Mutating a minibinder against a PrcB C-terminal domain-containing protein

The target is a PrcB C-terminal domain-containing protein from Polycladomyces.

Target sequence: MPERKESRGFKLITRRQEQRLPPSVFRWLSQYKKKKGAHLYDYDNRRYLLITLGEKPNAGYRLQLVKVEKGHNDTRIVVKVLSPAPGFVYPQIVTVPYLLAIVTGTPKVVDEATDALF

Starting binder sequence: DEEEEDYTEEELRYARAIKREFGGSFDEFLRELRRALKEGEIEVVVQLGKKRYLFIYESLEQAARYARLFERLR

Predicted structure:
Amino acid sequence: MPERKESRGFKLITRRQEQRLPPSVFRWLSQYKKKKGAHLYDYDNRRYLLITLGEKPNAGYRLQLVKVEKGHNDTRIVVKVLSPAPGFVYPQIVTVPYLLAIVTGTPKVVDEATDALF
Amino acid sequence: DEEEEDYTEEELRYARAIKREFGGSFDEFLRELRRALKEGEIEVVVQLGKKRYLFIYESLEQAARYARLFERLR
């Protein structure tokens, strides 16, 4: 079983699980997936979080979950944005790097490199 | 595995582009991806002539899911 950055109040949704989402959630995901940022959606007593880079011009862009930090009354979700590295070749295909999760509360999504809110 | 699910259009498009990019070297790419998975790595470098490709997956699960797709496309 692969290691997951899973904690109480945060659970990543895999691409396999994504195909089993309620239609309403899937429509929301489709609507917002290309809009860079962090988006929340409440449906059927669950809160969904979408973290997306939007459309990117090649496969050299990636979004990685680094960690989930639990504070006293908050949750911080730290992500890493990977850009094309010099000296490497990437398939030239439009991609939409994103992470999808079920969360509780209103987590803060933070870029690891800048410590800025996503 | 018979439990492999439908892939999204984006996954299929990506996998086909990779197969096209590597051409006759696709088996070498797949071997390197499988090696990386066994080592628990999500960053895969593949050298093809003078070109170096860097593939960075979101997770081991995503990489394994793509490896299964690539295998089916062989």

All structures here are computed models, and all outcomes are predictions drawn from them rather than measurements.

1. In the starting binder, the first reference, loop residue E5 forms a salt bridge with target R16, and Y14 in helix 1 rests on target I93. Is the target predicted to be bound less tightly after E5Y+Y14D? Result: Yes, far less tightly, so the reference stays. The candidate cannot be placed reliably on the target. Losing a charge pair and putting an acid beside a hydrophobic side chain could both contribute.

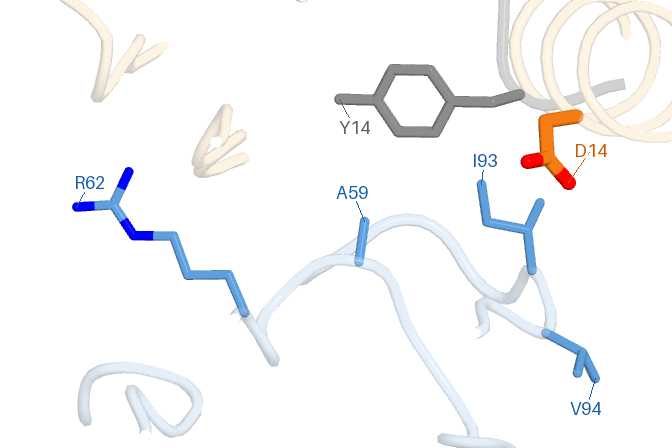
Y14D near target A59, R62 and I93, with the old side chain gray, the new one orange and target residues blue. Throughout, dashed lines are the polar contacts of just the one model drawn; the text counts only contacts that most of the models share.

2. Binder E10 in helix 1 pairs with target K33, and V45 in strand 1 lies against target F88. Is it true that E10L+V45A would leave predicted binding unaffected? Result: No, it would drop sharply. No dependable complex emerges, but leucine cannot keep the salt bridge, and alanine may be too small to cover the aromatic ring.

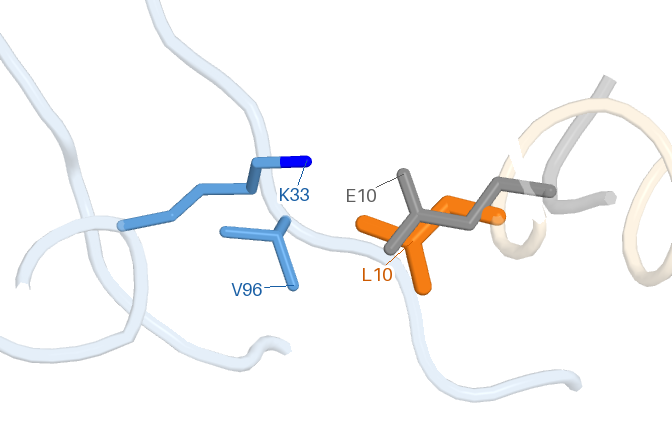
E10L beside target K33 and V96.

3. Binder Y14 contacts target I93, while L60 in helix 3 has no consistent partner. Is the predicted effect of Y14W+L60Q on affinity positive, negative, or null? Result: Negative. The binding mode becomes uncertain. Tryptophan may be too bulky for the site, or the binder may need the leucine for its own fold.

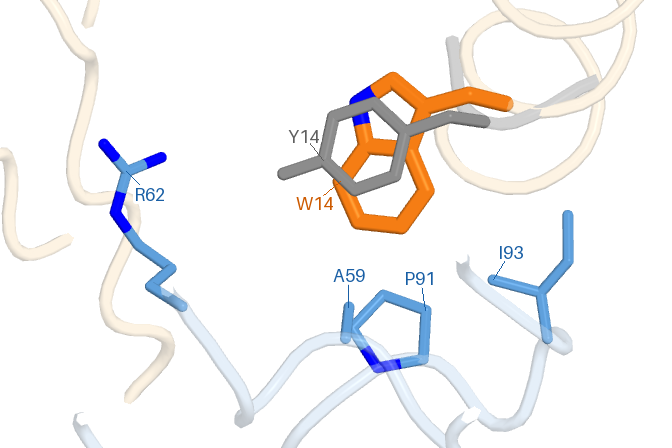
Y14W among target A59, R62, P91 and I93.

4. Binder E10 bridges to target K33, and Y53 in strand 2 leans on target V89. Could E10Y+Y53M weaken the modelled interaction? Result: Yes, it likely weakens it greatly. There is no trustworthy arrangement to inspect, though the lost charge and the exchange of a flat ring for a flexible chain are plausible causes.

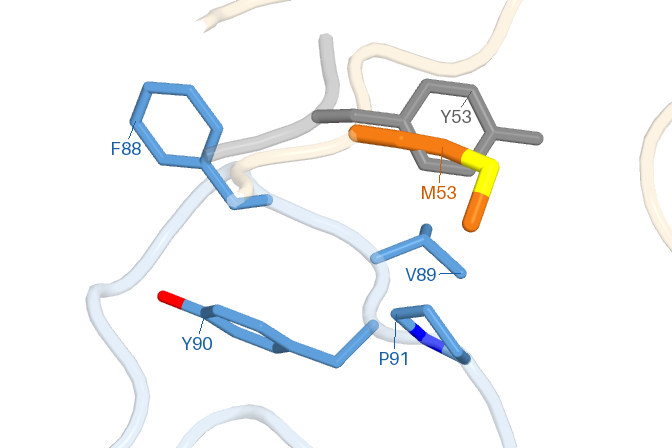
Y53M alongside target F88, V89, Y90 and P91.

5. Binder loop residue D6 only grazes target Q19, and A17 in helix 1 sits against target I93. Is a looser hold on the target expected after D6V+A17H? Result: No, a tighter one is predicted, and this candidate becomes the reference. V6 makes a backbone hydrogen bond to target Q19, and H17 reaches target P91 as well as I93. The binder shifts, and its R65 no longer sits close to the like-charged target R16. Broader packing and less repulsion may both help.

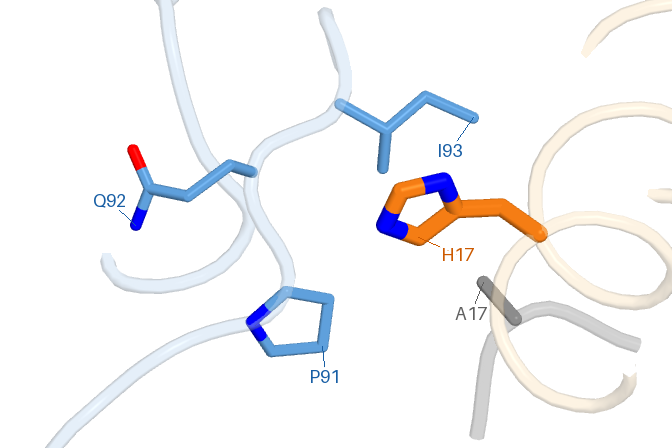
A17H facing target P91, Q92 and I93.

6. Binder D1, at the chain's tip, makes no lasting contact, and loop residue Y57 brushes target R62. Would D1A+Y57Q leave computed binding unaffected? Result: No, it would fall steeply. The candidate finds no convincing position. The sparse original contacts do not explain so large a loss.

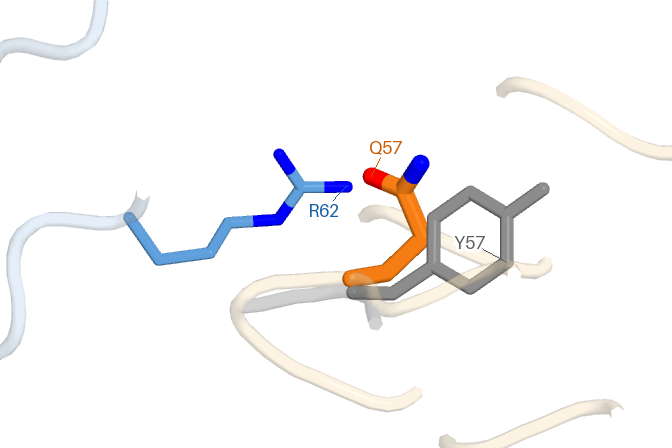
Y57Q near target R62, with the candidate laid onto the reference's pose.

7. Binder K51 in strand 2 lies along target V89, and L60 now just reaches target M1. Is the expected effect of K51Q+L60K on affinity positive, negative, or null? Result: Strongly negative. The complex is too uncertain to show new contacts. Lysine's long hydrocarbon stem may suit the valine better than glutamine does, and a polar residue at binder position 60 may again unsettle helix 3.

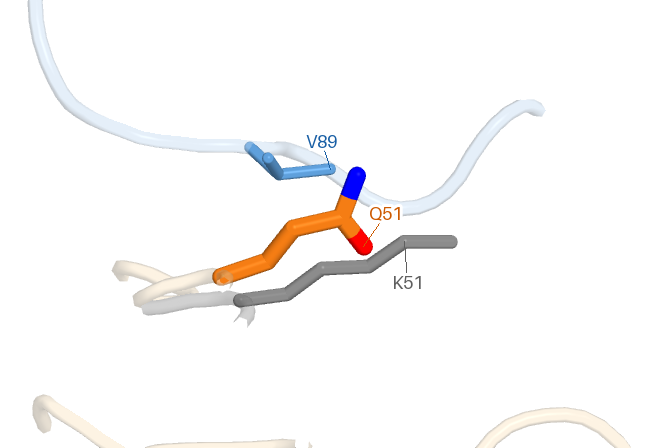
K51Q next to target V89.

8. In the binder's loops, I42 has no regular target contact, and E58 forms a salt bridge with target R15. Could I42T+E58Q weaken the predicted interaction? Result: Unlikely; it should strengthen it greatly, and this is the new reference. Q58 packs against target R62 and hydrogen bonds to the backbone of target L63, while T42 skims target M1. Binder I56 gains contact with target G60 and Y90, and E61 bonds to the backbone of target R16, though E5 loses its packing there. An amide can donate hydrogen bonds as well as accept them, which may suit this site, but neither mutation is tested alone.

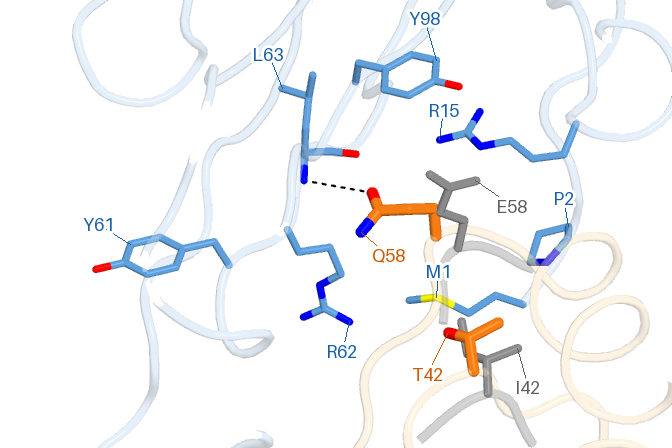
I42T+E58Q with target M1, R15, R62 and L63.

9. Binder K51 touches target V89, and E61 in helix 3 meets target T14 and R15 while bonding to the R16 backbone. Will the target be bound less tightly in the model after K51N+E61G? Result: Yes, much less tightly. No reliable placement is found. Glycine gives up the glutamate's side-chain contacts and tends to loosen helices, and asparagine may be too short to replace lysine.

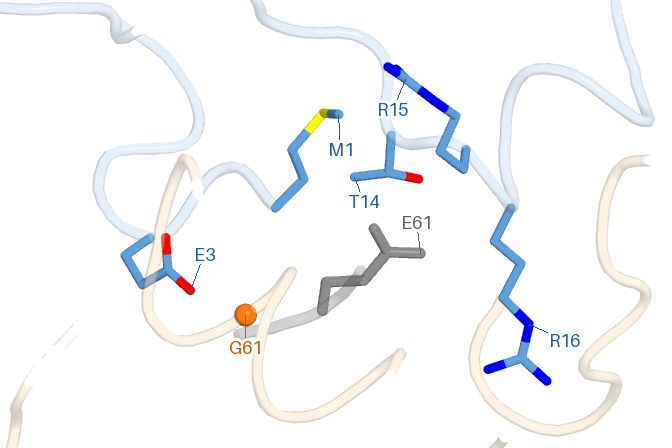
E61G near target T14, R15 and R16.

10. In this reference, binder H17 rests on target I93 and K51 on target V89. Is it true that H17A+K51A would leave predicted binding as it is? Result: No, it would drop a long way. Both alanines keep those partners, and binder Y14 picks up target I93, but I56 loses target Y90. A methyl group probably buries too little surface at one or both positions.

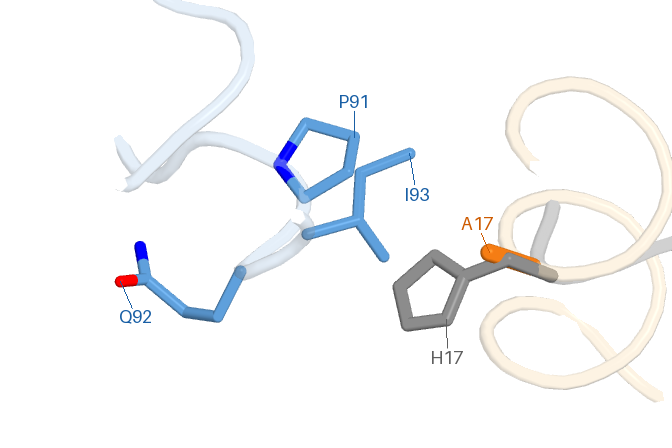
H17A opposite target P91, Q92 and I93.

11. Binder L54 in strand 2 packs against target F88 and Y90 and pairs backbones with V89, while Q62 in helix 3 lightly touches target R15. Is the computed effect of L54R+Q62D on affinity positive, negative, or null? Result: Positive, and the candidate takes over as the reference. R54 keeps the leucine's contacts and adds a hydrogen bond to target Y90, while D62 remains marginal. Binder E5, V6 and Y14 gain packing on target R16, Q19 and A59, respectively. In exchange, target R62 loses a salt bridge with binder E43 and packing with Q58, and target Y90 loses binder I56. Arginine may help by combining a nonpolar stem with a polar tip, although D62 could also contribute.

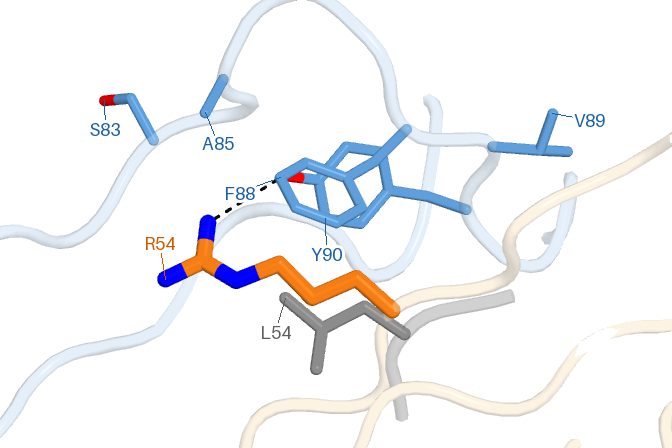
L54R against target F88, V89 and Y90.

12. Binder H17 now covers target P91 and I93, and R54 engages target F88, V89 and Y90. Could H17A+R54L weaken the modelled interaction? Result: Yes, it likely weakens it severely. A17 reaches only target I93, and L54 still packs on both rings but lacks the hydrogen bonds to target V89 and Y90. Binder Q58 trades target L99 for bonds to R15 and the L63 backbone. Both candidates with H17A fare poorly, which suggests that histidine matters without isolating its effect.

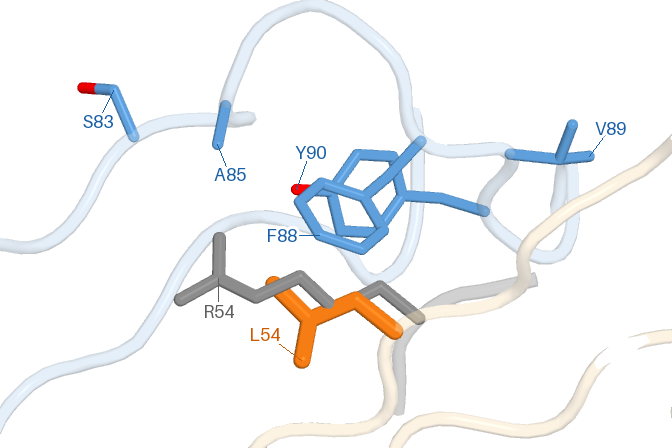
R54L with target S83, A85, F88, V89 and Y90.

13. Binder loop residue E4 makes glancing contact with target R16, and I18 in helix 1 sits on target P91. Is the target expected to be held less tightly after E4R+I18E? Result: Yes, far less tightly. R4 has no stable partner, and E18 stays against the proline. Binder R13 and Q58 gain packing on target I93 and L63, respectively. A carboxylate pressed against a nonpolar ring is probably costly, and R4 may be repelled by target R16.

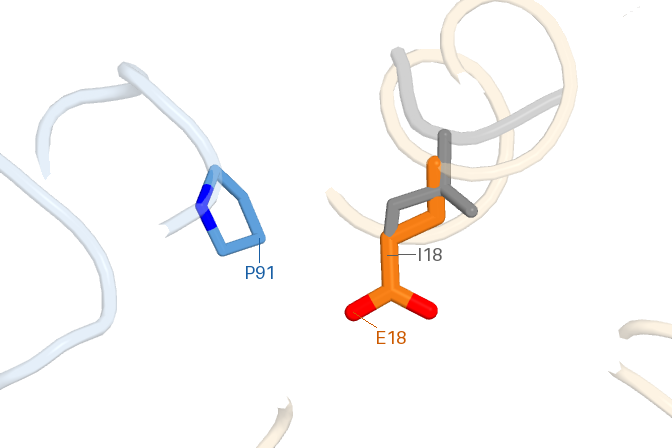
I18E beside target P91.

14. Binder E10 now only skirts target K33 and V96, while I56 in strand 2 contacts target G60, R62 and L82, with a backbone hydrogen bond to R62. Is it true that E10D+I56L would leave predicted binding unaffected? Result: Yes, essentially unaffected, and the reference is kept. D10 forms a salt bridge with target K33, and binder R13 gains target I93. L56 loses only the packing on target R62. Preserving charge and hydrophobic character seems sufficient, though gains and losses could be cancelling.

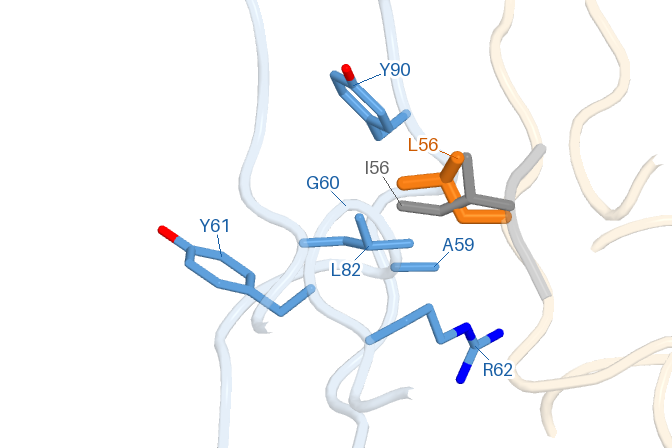
I56L among target G60, R62, L82 and Y90.

15. Binder R13 in helix 1 scarcely meets target I93, and Q58 lies against target L99. Is the predicted effect of R13Q+Q58F on affinity positive, negative, or null? Result: Negative, by a wide margin. Q13 stays peripheral, and F58 keeps target L99 while adding a backbone hydrogen bond to R62. However, binder E5 and Y14 lose their packing on target R16 and A59, and Y57 loses its backbone bond to target Q64. Accommodating the large ring may pull other parts of the interface apart.

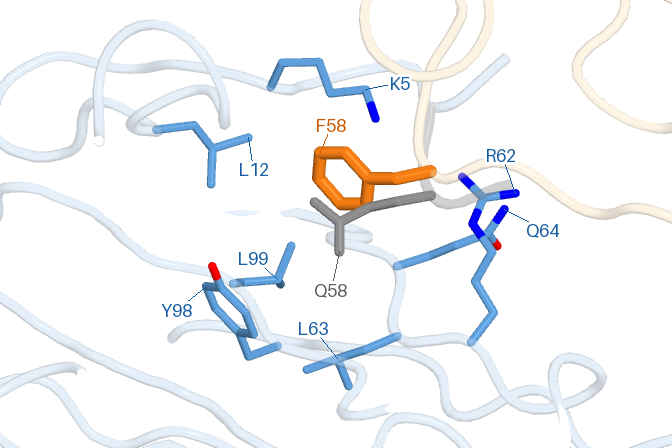
Q58F surrounded by target R62, L63, Q64 and L99.

16. Binder V45 touches target F88, and R65 in helix 3 runs alongside target R15. Could V45I+R65G weaken the computed interaction? Result: Unlikely; it should stay similar, and neither mutation is carried forward. I45 still meets the ring, whereas G65 has no steady partner. Another branched hydrophobic residue apparently serves at position 45, and the arginine contact seems dispensable.

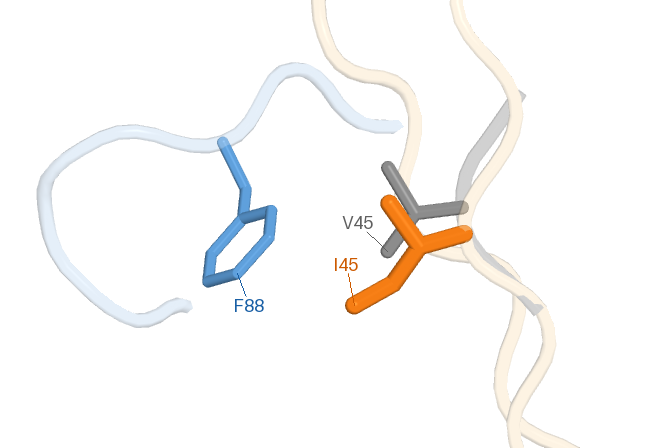
V45I next to target F88.

17. In strand 2, binder R52 lies on target F88 and pairs backbones with V89, and F55 presses against target P91. Is the target predicted to be bound less tightly after R52Q+F55K? Result: Yes, much less tightly. No credible bound arrangement remains. Glutamine may cover the aromatic ring less well than arginine, and lysine brings a charge to a nonpolar contact.

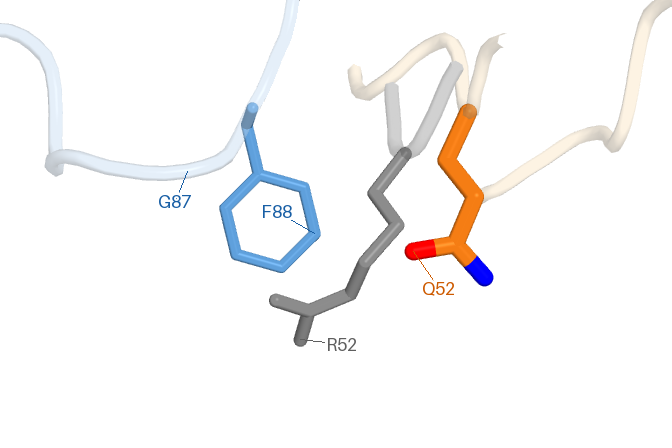
R52Q near target G87 and F88.

The best design overall is candidate 11, which carries D6V+A17H+I42T+L54R+E58Q+Q62D. It is predicted to bind far better than the starting binder, and its interface is modelled with confidence.

Final binder sequence: DEEEEVYTEEELRYARHIKREFGGSFDEFLRELRRALKEGETEVVVQLGKKRYRFIYQSLEDAARYARLFERLR

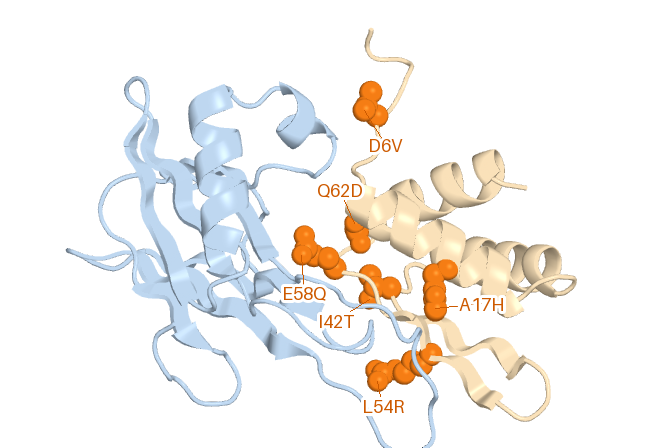
The final complex, with the target pale blue, the binder pale orange and side chains that differ from the start as orange spheres.

The predictions favor a binder that covers the target's largely nonpolar loop from F88 to I93. Binder R52 and R54 pair backbones with target V89 and lay long side chains on F88, with R54 also bonding to target Y90. Around them, the favored binder has a branched hydrophobic residue at 45, lysine at 51 and an aromatic ring at 53. Target P91 is best enclosed by rings and nonpolar groups, here binder Y14, H17, I18 and F55.

Nearby, the models favor isoleucine or leucine at binder position 56, against target G60 and L82, followed by tyrosine at 57 and a neutral amide at 58. Binder E5, V6 and E61 add contacts with target R16, Q19 and T14, and either acid seems to serve at position 10. The predictions argue against charges at binder positions 14, 18 and 55, smaller residues at 17, 45 and 51, a bulky ring at 58, polar residues at 60 and glycine at 61. Because every candidate carries two mutations, each of these preferences is an inference.